An arginine on a loop of the target, a HisJ family histidinol phosphate phosphatase from Lachnospiraceae, stands out at the site considered here: all three complementarity-determining regions (CDRs) of the starting nanobody converge on it.

Target sequence: MITVDLHTHTIASGHGSTATIGQMARAASERGLRLLGISDHGPATPGAAFSSYFQNLAFAPREHFGVRLLYGVEANILDGGGLDLDNSVLARLDYVIASMHRPPRSVIYHGRDDIEAYRDRNTKDYIEAMSNPLVRIIGHPDNSQFPYCVHRLTDAAAECKVILEVNEASLGPDGYHRVAGLDTEQNYRILIKLCKKKGIPLLISSDSHGPDRIGQADRALFLLREQDFPRDLLVNEHPELLSVPRQPLRSSQPAQTGPDTGALPLS

Starting nanobody: QVQLQESGGGLVQPGGSLRLSCAASGDVDGIKIIGWYRQSPGKQRELVATINWLGLIMHVYSVKGRFTISRENAKNAWYLQMNSLKPEDTGVYYCHALTDGGQDSWGQGTQVTVSS

All structures and outcomes are computational predictions, untested by experiment. Residues are numbered sequentially along each chain, without an antibody scheme. Each round mutates the baseline, the best nanobody so far.

## Round 1: I33N/L54E

I33 in CDR1 rests against target R92, and L54 in CDR2 against target R68. With I33N/L54E, the nanobody is predicted to bind far worse. No reliable complex emerges; lost nonpolar packing may be responsible, but the two effects cannot be separated.

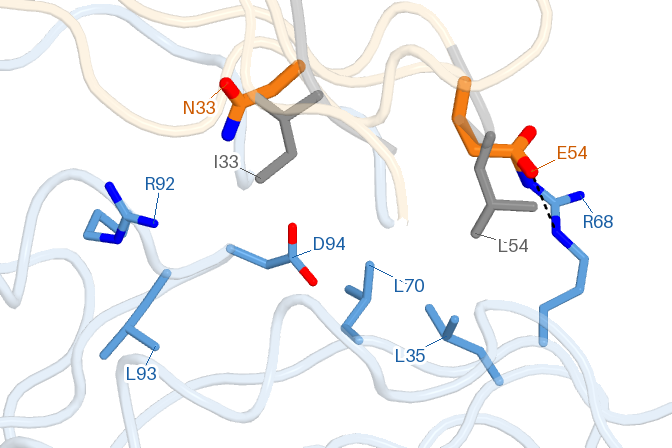
I33N/L54E near target R68 and R92, with old side chains gray, new ones orange and target residues blue. Each close-up shows one of several predicted models, with close polar atoms joined by dashes; the text goes by what most predictions agree on, which may be fewer bonds.

## Round 2: T50F/D104W

T50F/D104W places aromatic rings at CDR2's T50, which grazes target A91, and CDR3's D104, which forms a salt bridge with target R92. The variant ranks far lower, and its placement is uncertain. Losing the charge pair is a plausible cause, as is added bulk.

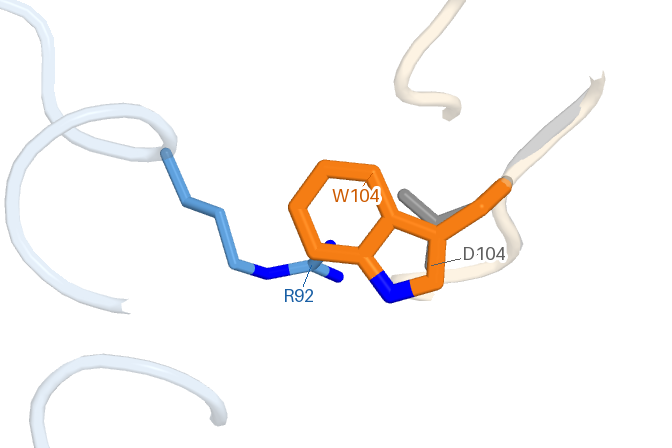
D104W, overlaid on the baseline pose, beside target R92.

## Round 3: D29E/D104Q

D29E/D104Q lengthens a CDR1 acid that brushes target R62 and neutralizes the partner of target R92. The modelled interface deteriorates sharply, leaving no dependable pose. This round and the last both remove the charge at 104, suggesting that it matters, though neither isolates it.

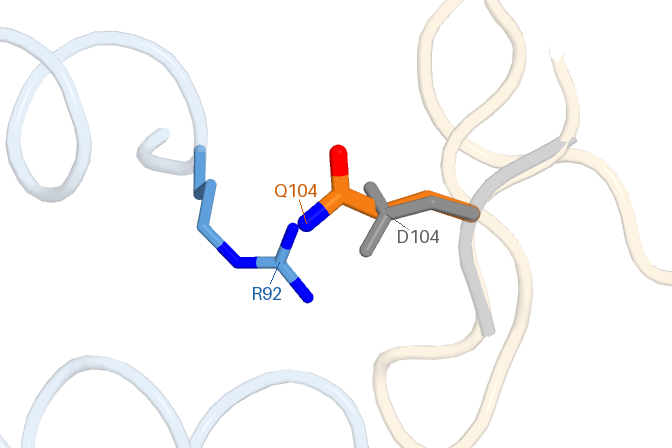
D104Q, overlaid on the baseline pose, with target R92.

## Round 4: L56T

L56 in CDR2 makes only glancing contact with target P239 and S243. L56T is predicted to weaken binding greatly, and the nanobody cannot be placed with confidence. Such sparse contacts do not explain so large a loss.

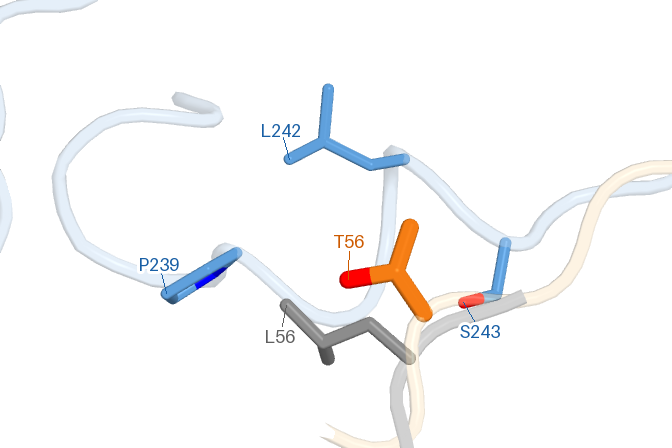
L56T on the baseline pose, near target P239, L242 and S243.

## Round 5: D29I/L56R

D29I/L56R removes a negative charge at the fringe of target R62 and adds a positive one near target P239 and S243. This design ranks far lower and lacks a trustworthy pose. Position 56 may prefer a nonpolar residue, although D29I could contribute.

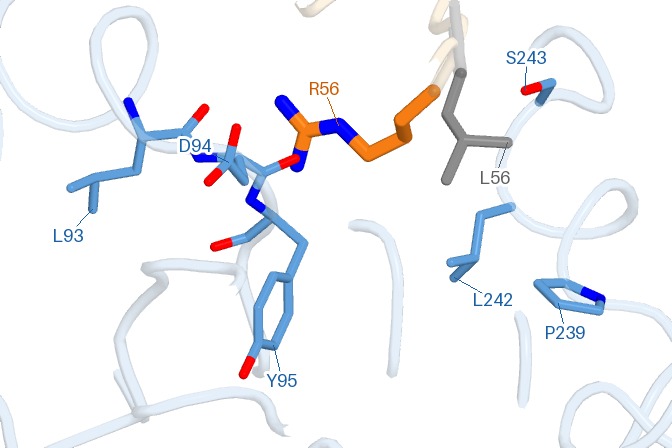
L56R on the baseline pose, among target D94, Y95, P239, L242 and S243.

## Round 6: G101L

G101L adds a side chain where CDR3 skims target A58 and F59. The mutant is predicted to bind far worse. Its geometry is unresolved, but the loop may need glycine's small size or backbone freedom.

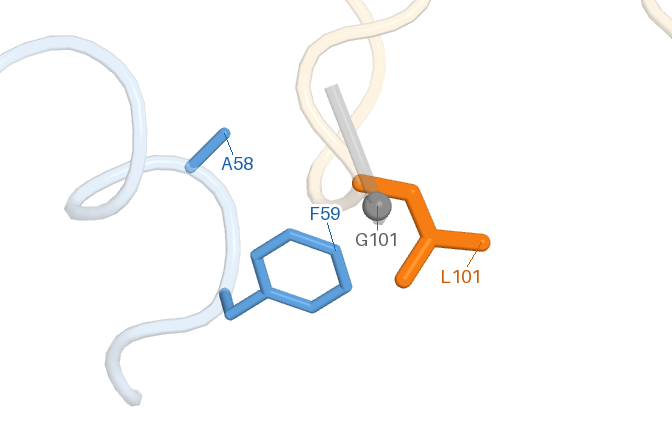
G101L on the baseline pose, beside target A58 and F59.

## Round 7: L56N/I57K

L56N/I57K replaces the lightly engaged L56 and its neighbour, which lies against target S243 and hydrogen-bonds to it through the backbone. The modelled interface deteriorates severely, with no clear arrangement remaining. Lost hydrophobic character would fit all three substitutions at 56.

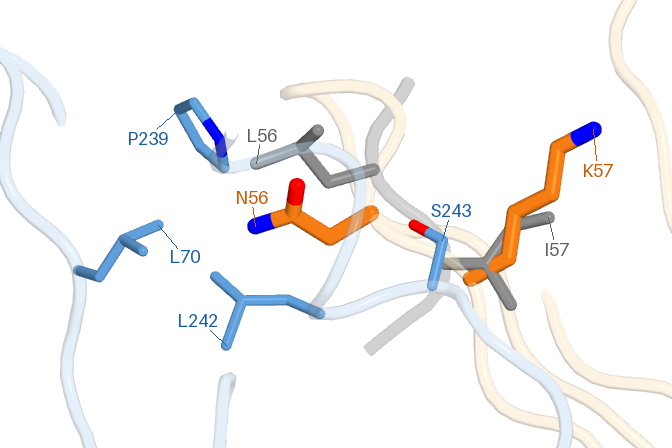
L56N/I57K on the baseline pose, near target L70, P239, L242 and S243.

## Round 8: K32W/G101W

K32 in CDR1 hydrogen-bonds to the backbone of target L57, A58 and A60 and leans on target A58 and R62, while G101 lies close to target F59. K32W/G101W ranks far lower and yields no credible complex. Tryptophan probably cannot replace lysine's several hydrogen bonds, though enlarging G101 might suffice to explain the loss.

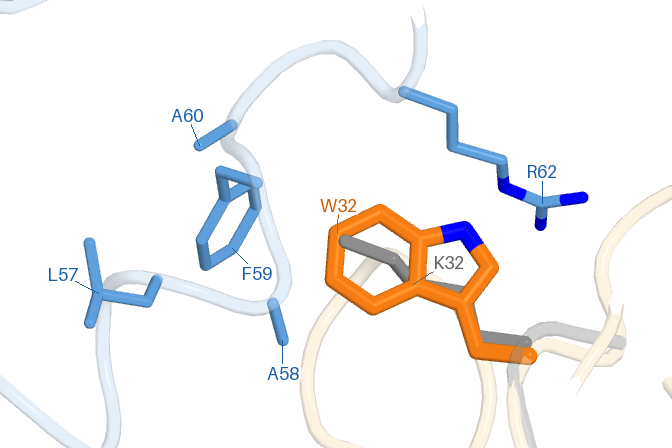
K32W on the baseline pose, against target L57, A58, A60 and R62.

## Round 9: I33K/I34V

I33K/I34V alters the isoleucine resting on target R92 and a CDR1 neighbour with no lasting target contact. The pair is predicted to strengthen binding greatly and enters the baseline.

K33 hydrogen-bonds to the backbone of target A91 and L93. Elsewhere, L56 gains packing against target D94 and L98 against target A58, while G30 loses its backbone hydrogen bond to target R62. Lysine's long, charged side chain plausibly reaches carbonyl oxygens that the shorter asparagine of round 1 could not, although a contribution from V34 cannot be excluded.

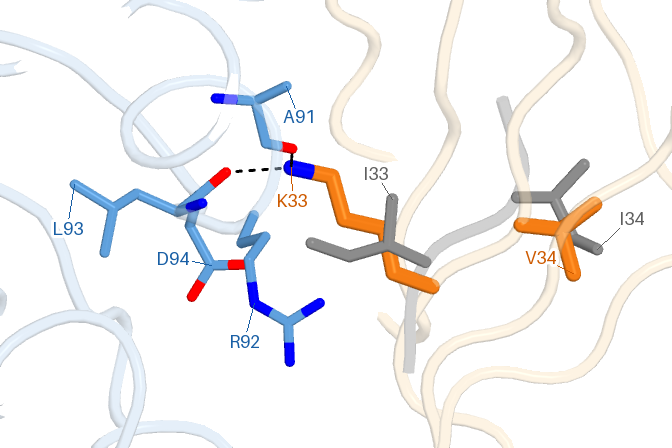
I33K/I34V beside target A91, R92, L93 and D94.

## Round 10: G102T

In the new baseline, CDR3's G102 lightly contacts target A58, F59 and R92. G102T is predicted to bind far worse. Threonine merely grazes target F59 and R92, while the salt bridge from D100 to target R62 disappears, as does packing of L98 against target A58 and V60 against target P133. The branched side chain probably distorts the loop.

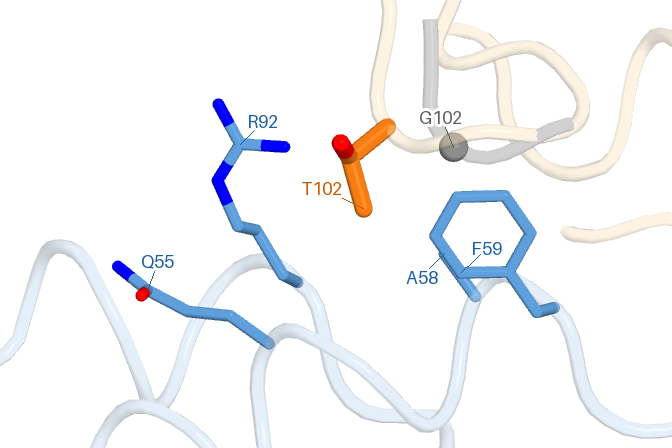
G102T near target Q55, A58, F59 and R92.

## Round 11: G55Y/L98V

G55Y/L98V enlarges a CDR2 glycine just touching target S243 and shortens a CDR3 leucine seated against target A58 and R92. The result ranks far lower, without a settled pose. Crowding at 55 or lost reach at 98 could account for this.

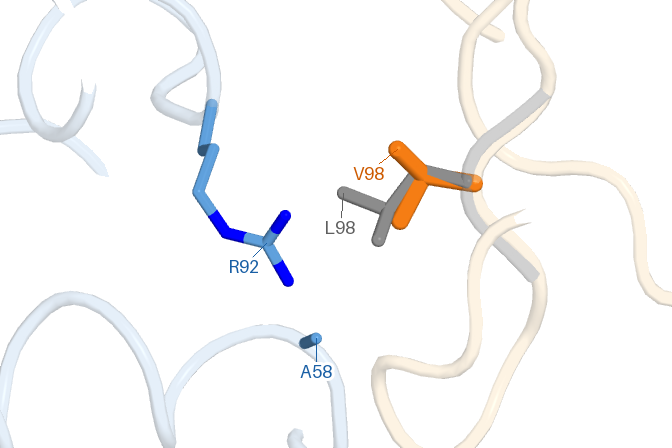
L98V on the baseline pose, with target A58 and R92.

## Round 12: G30P/G102H

G30P/G102H replaces two glycines in marginal contact, the first with target R62 and the second with target A58, F59 and R92. The modelled interface deteriorates greatly, and new contacts cannot be assigned. Proline may constrain CDR1, while histidine, like threonine, may fit poorly at 102.

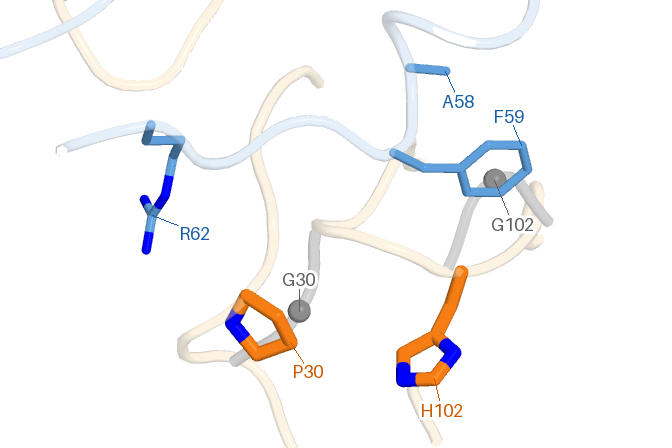
G30P/G102H near target A58, F59 and R62.

## Round 13: G101L/G102D

Both CDR3 glycines bordering target F59 acquire side chains in G101L/G102D. The change is predicted to weaken binding severely. No reliable structure results, but the outcome agrees with the single mutations in suggesting that this turn needs glycine.

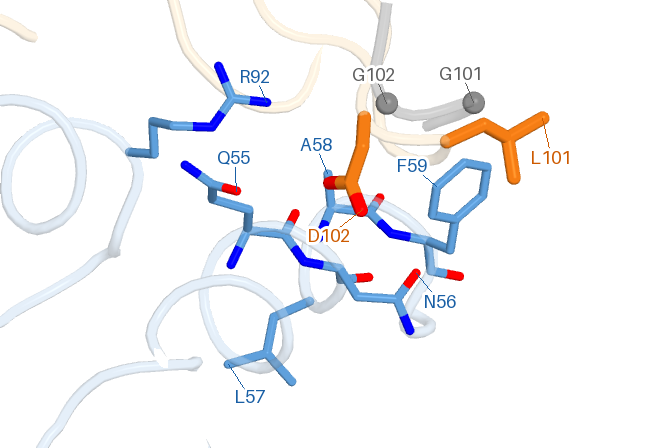
G101L/G102D on the baseline pose, near target A58, F59 and R92.

## Round 14: G30I/W53Q

G30 brushes target R62, and W53 in CDR2 lies against target R62 and R68. G30I/W53Q ranks far lower. I30 finds no stable contact, Q53 retains only target R62, and L98 loses its packing with target A58. A broad aromatic face probably suits the two arginines better than an amide, though G30I may share responsibility.

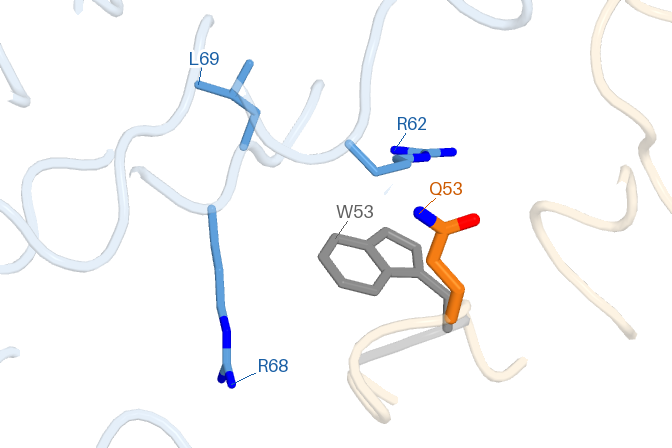
W53Q beside target R62, R68 and L69.

## Round 15: D100E

D100E adds one methylene to the CDR3 acid paired with target R62. The variant is predicted to bind better and becomes the baseline.

E100 keeps the salt bridge and also packs against target P61. K32 gains contact with target F59, and framework Y61 hydrogen-bonds to target R246 and the backbone of target Q247, while H59 loses its packing with target P245. The extra reach may preserve the charge pair while letting the nanobody settle more favorably.

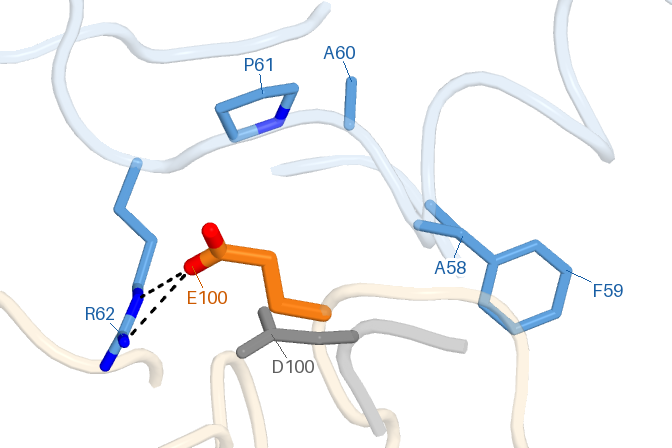
D100E beside target F59, P61 and R62.

## Round 16: M58F/Q103Y

M58 in CDR2 nestles among target A91, Y95 and L134, whereas Q103 in CDR3 scarcely meets target F59. With M58F/Q103Y, the modelled interface deteriorates sharply. F58 contacts target P133 and L134, giving up A91 and Y95, and Y103 remains peripheral. A rigid ring may fit this patch less well than flexible methionine, though neither mutation is tested alone.

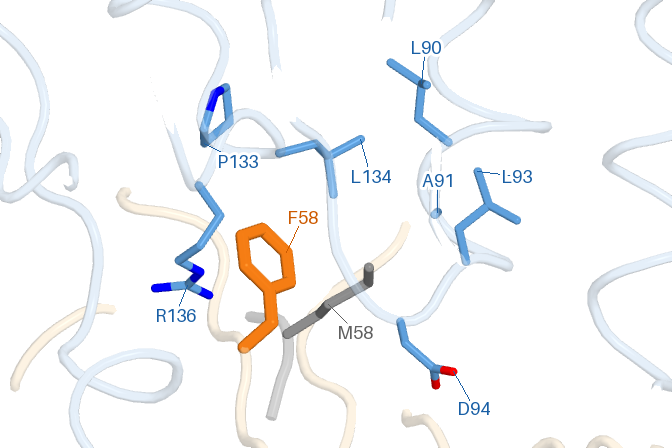
M58F among target A91, D94, P133 and L134.

## Round 17: N52S/L54Q

N52S/L54Q changes two CDR2 residues, one hydrogen-bonded to target D94 and one packed against target R68 and L70. The design is predicted to bind far worse and has no dependable pose. Serine may be too short for the bond, and glutamine, like glutamate earlier, may be too polar at 54.

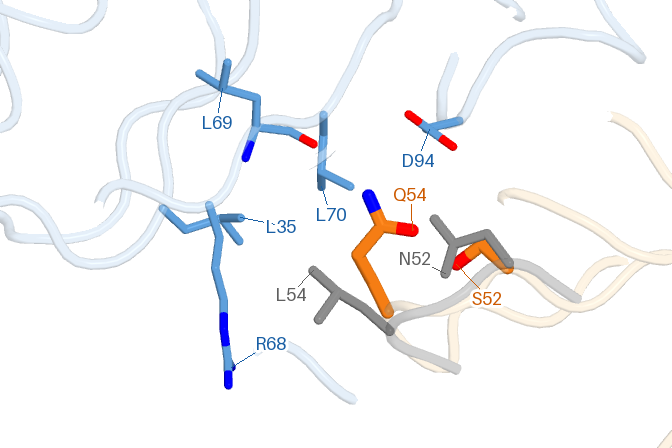
N52S/L54Q on the baseline pose, near target R68, L70 and D94.

## The resulting design

The best design carries I33K/I34V/D100E and ranks far higher than the start, with a confidently modelled interface.

Final sequence: QVQLQESGGGLVQPGGSLRLSCAASGDVDGIKKVGWYRQSPGKQRELVATINWLGLIMHVYSVKGRFTISRENAKNAWYLQMNSLKPEDTGVYYCHALTEGGQDSWGQGTQVTVSS

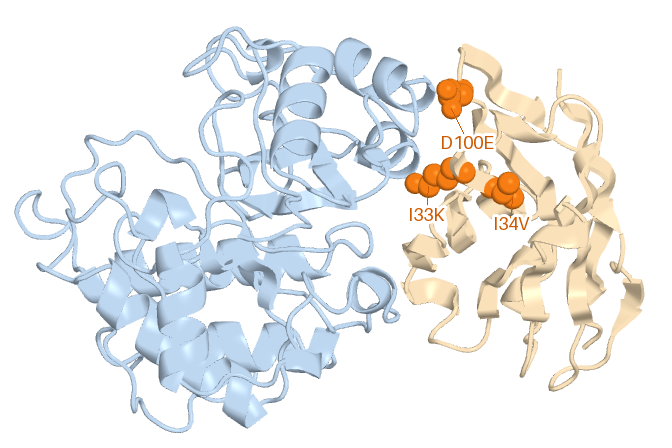
The final complex, with the target pale blue, the nanobody pale orange and the I33K/I34V/D100E side chains as orange spheres.

Against this target, the predictions favor lysines at binder positions 32 and 33 to donate hydrogen bonds to the target backbone, with glutamate at 100 and aspartate at 104 to pair with target R62 and R92. Around these, they favor retaining aromatic W53 against target R62 and R68, N52 as a hydrogen-bond partner for target D94, and nonpolar L54, L56, I57, M58 and L98 for packing. Framework Y61 extends the final interface across target P133 and R246 to P248. Many of these preferences rest on paired mutations or modelled contacts alone.

The clearest changes to avoid, each predicted to weaken binding greatly by itself, are threonine at 56 and the bulkier residues tried in place of G101 and G102. Less directly, the predictions also discourage neutralizing D104 or making position 54 polar.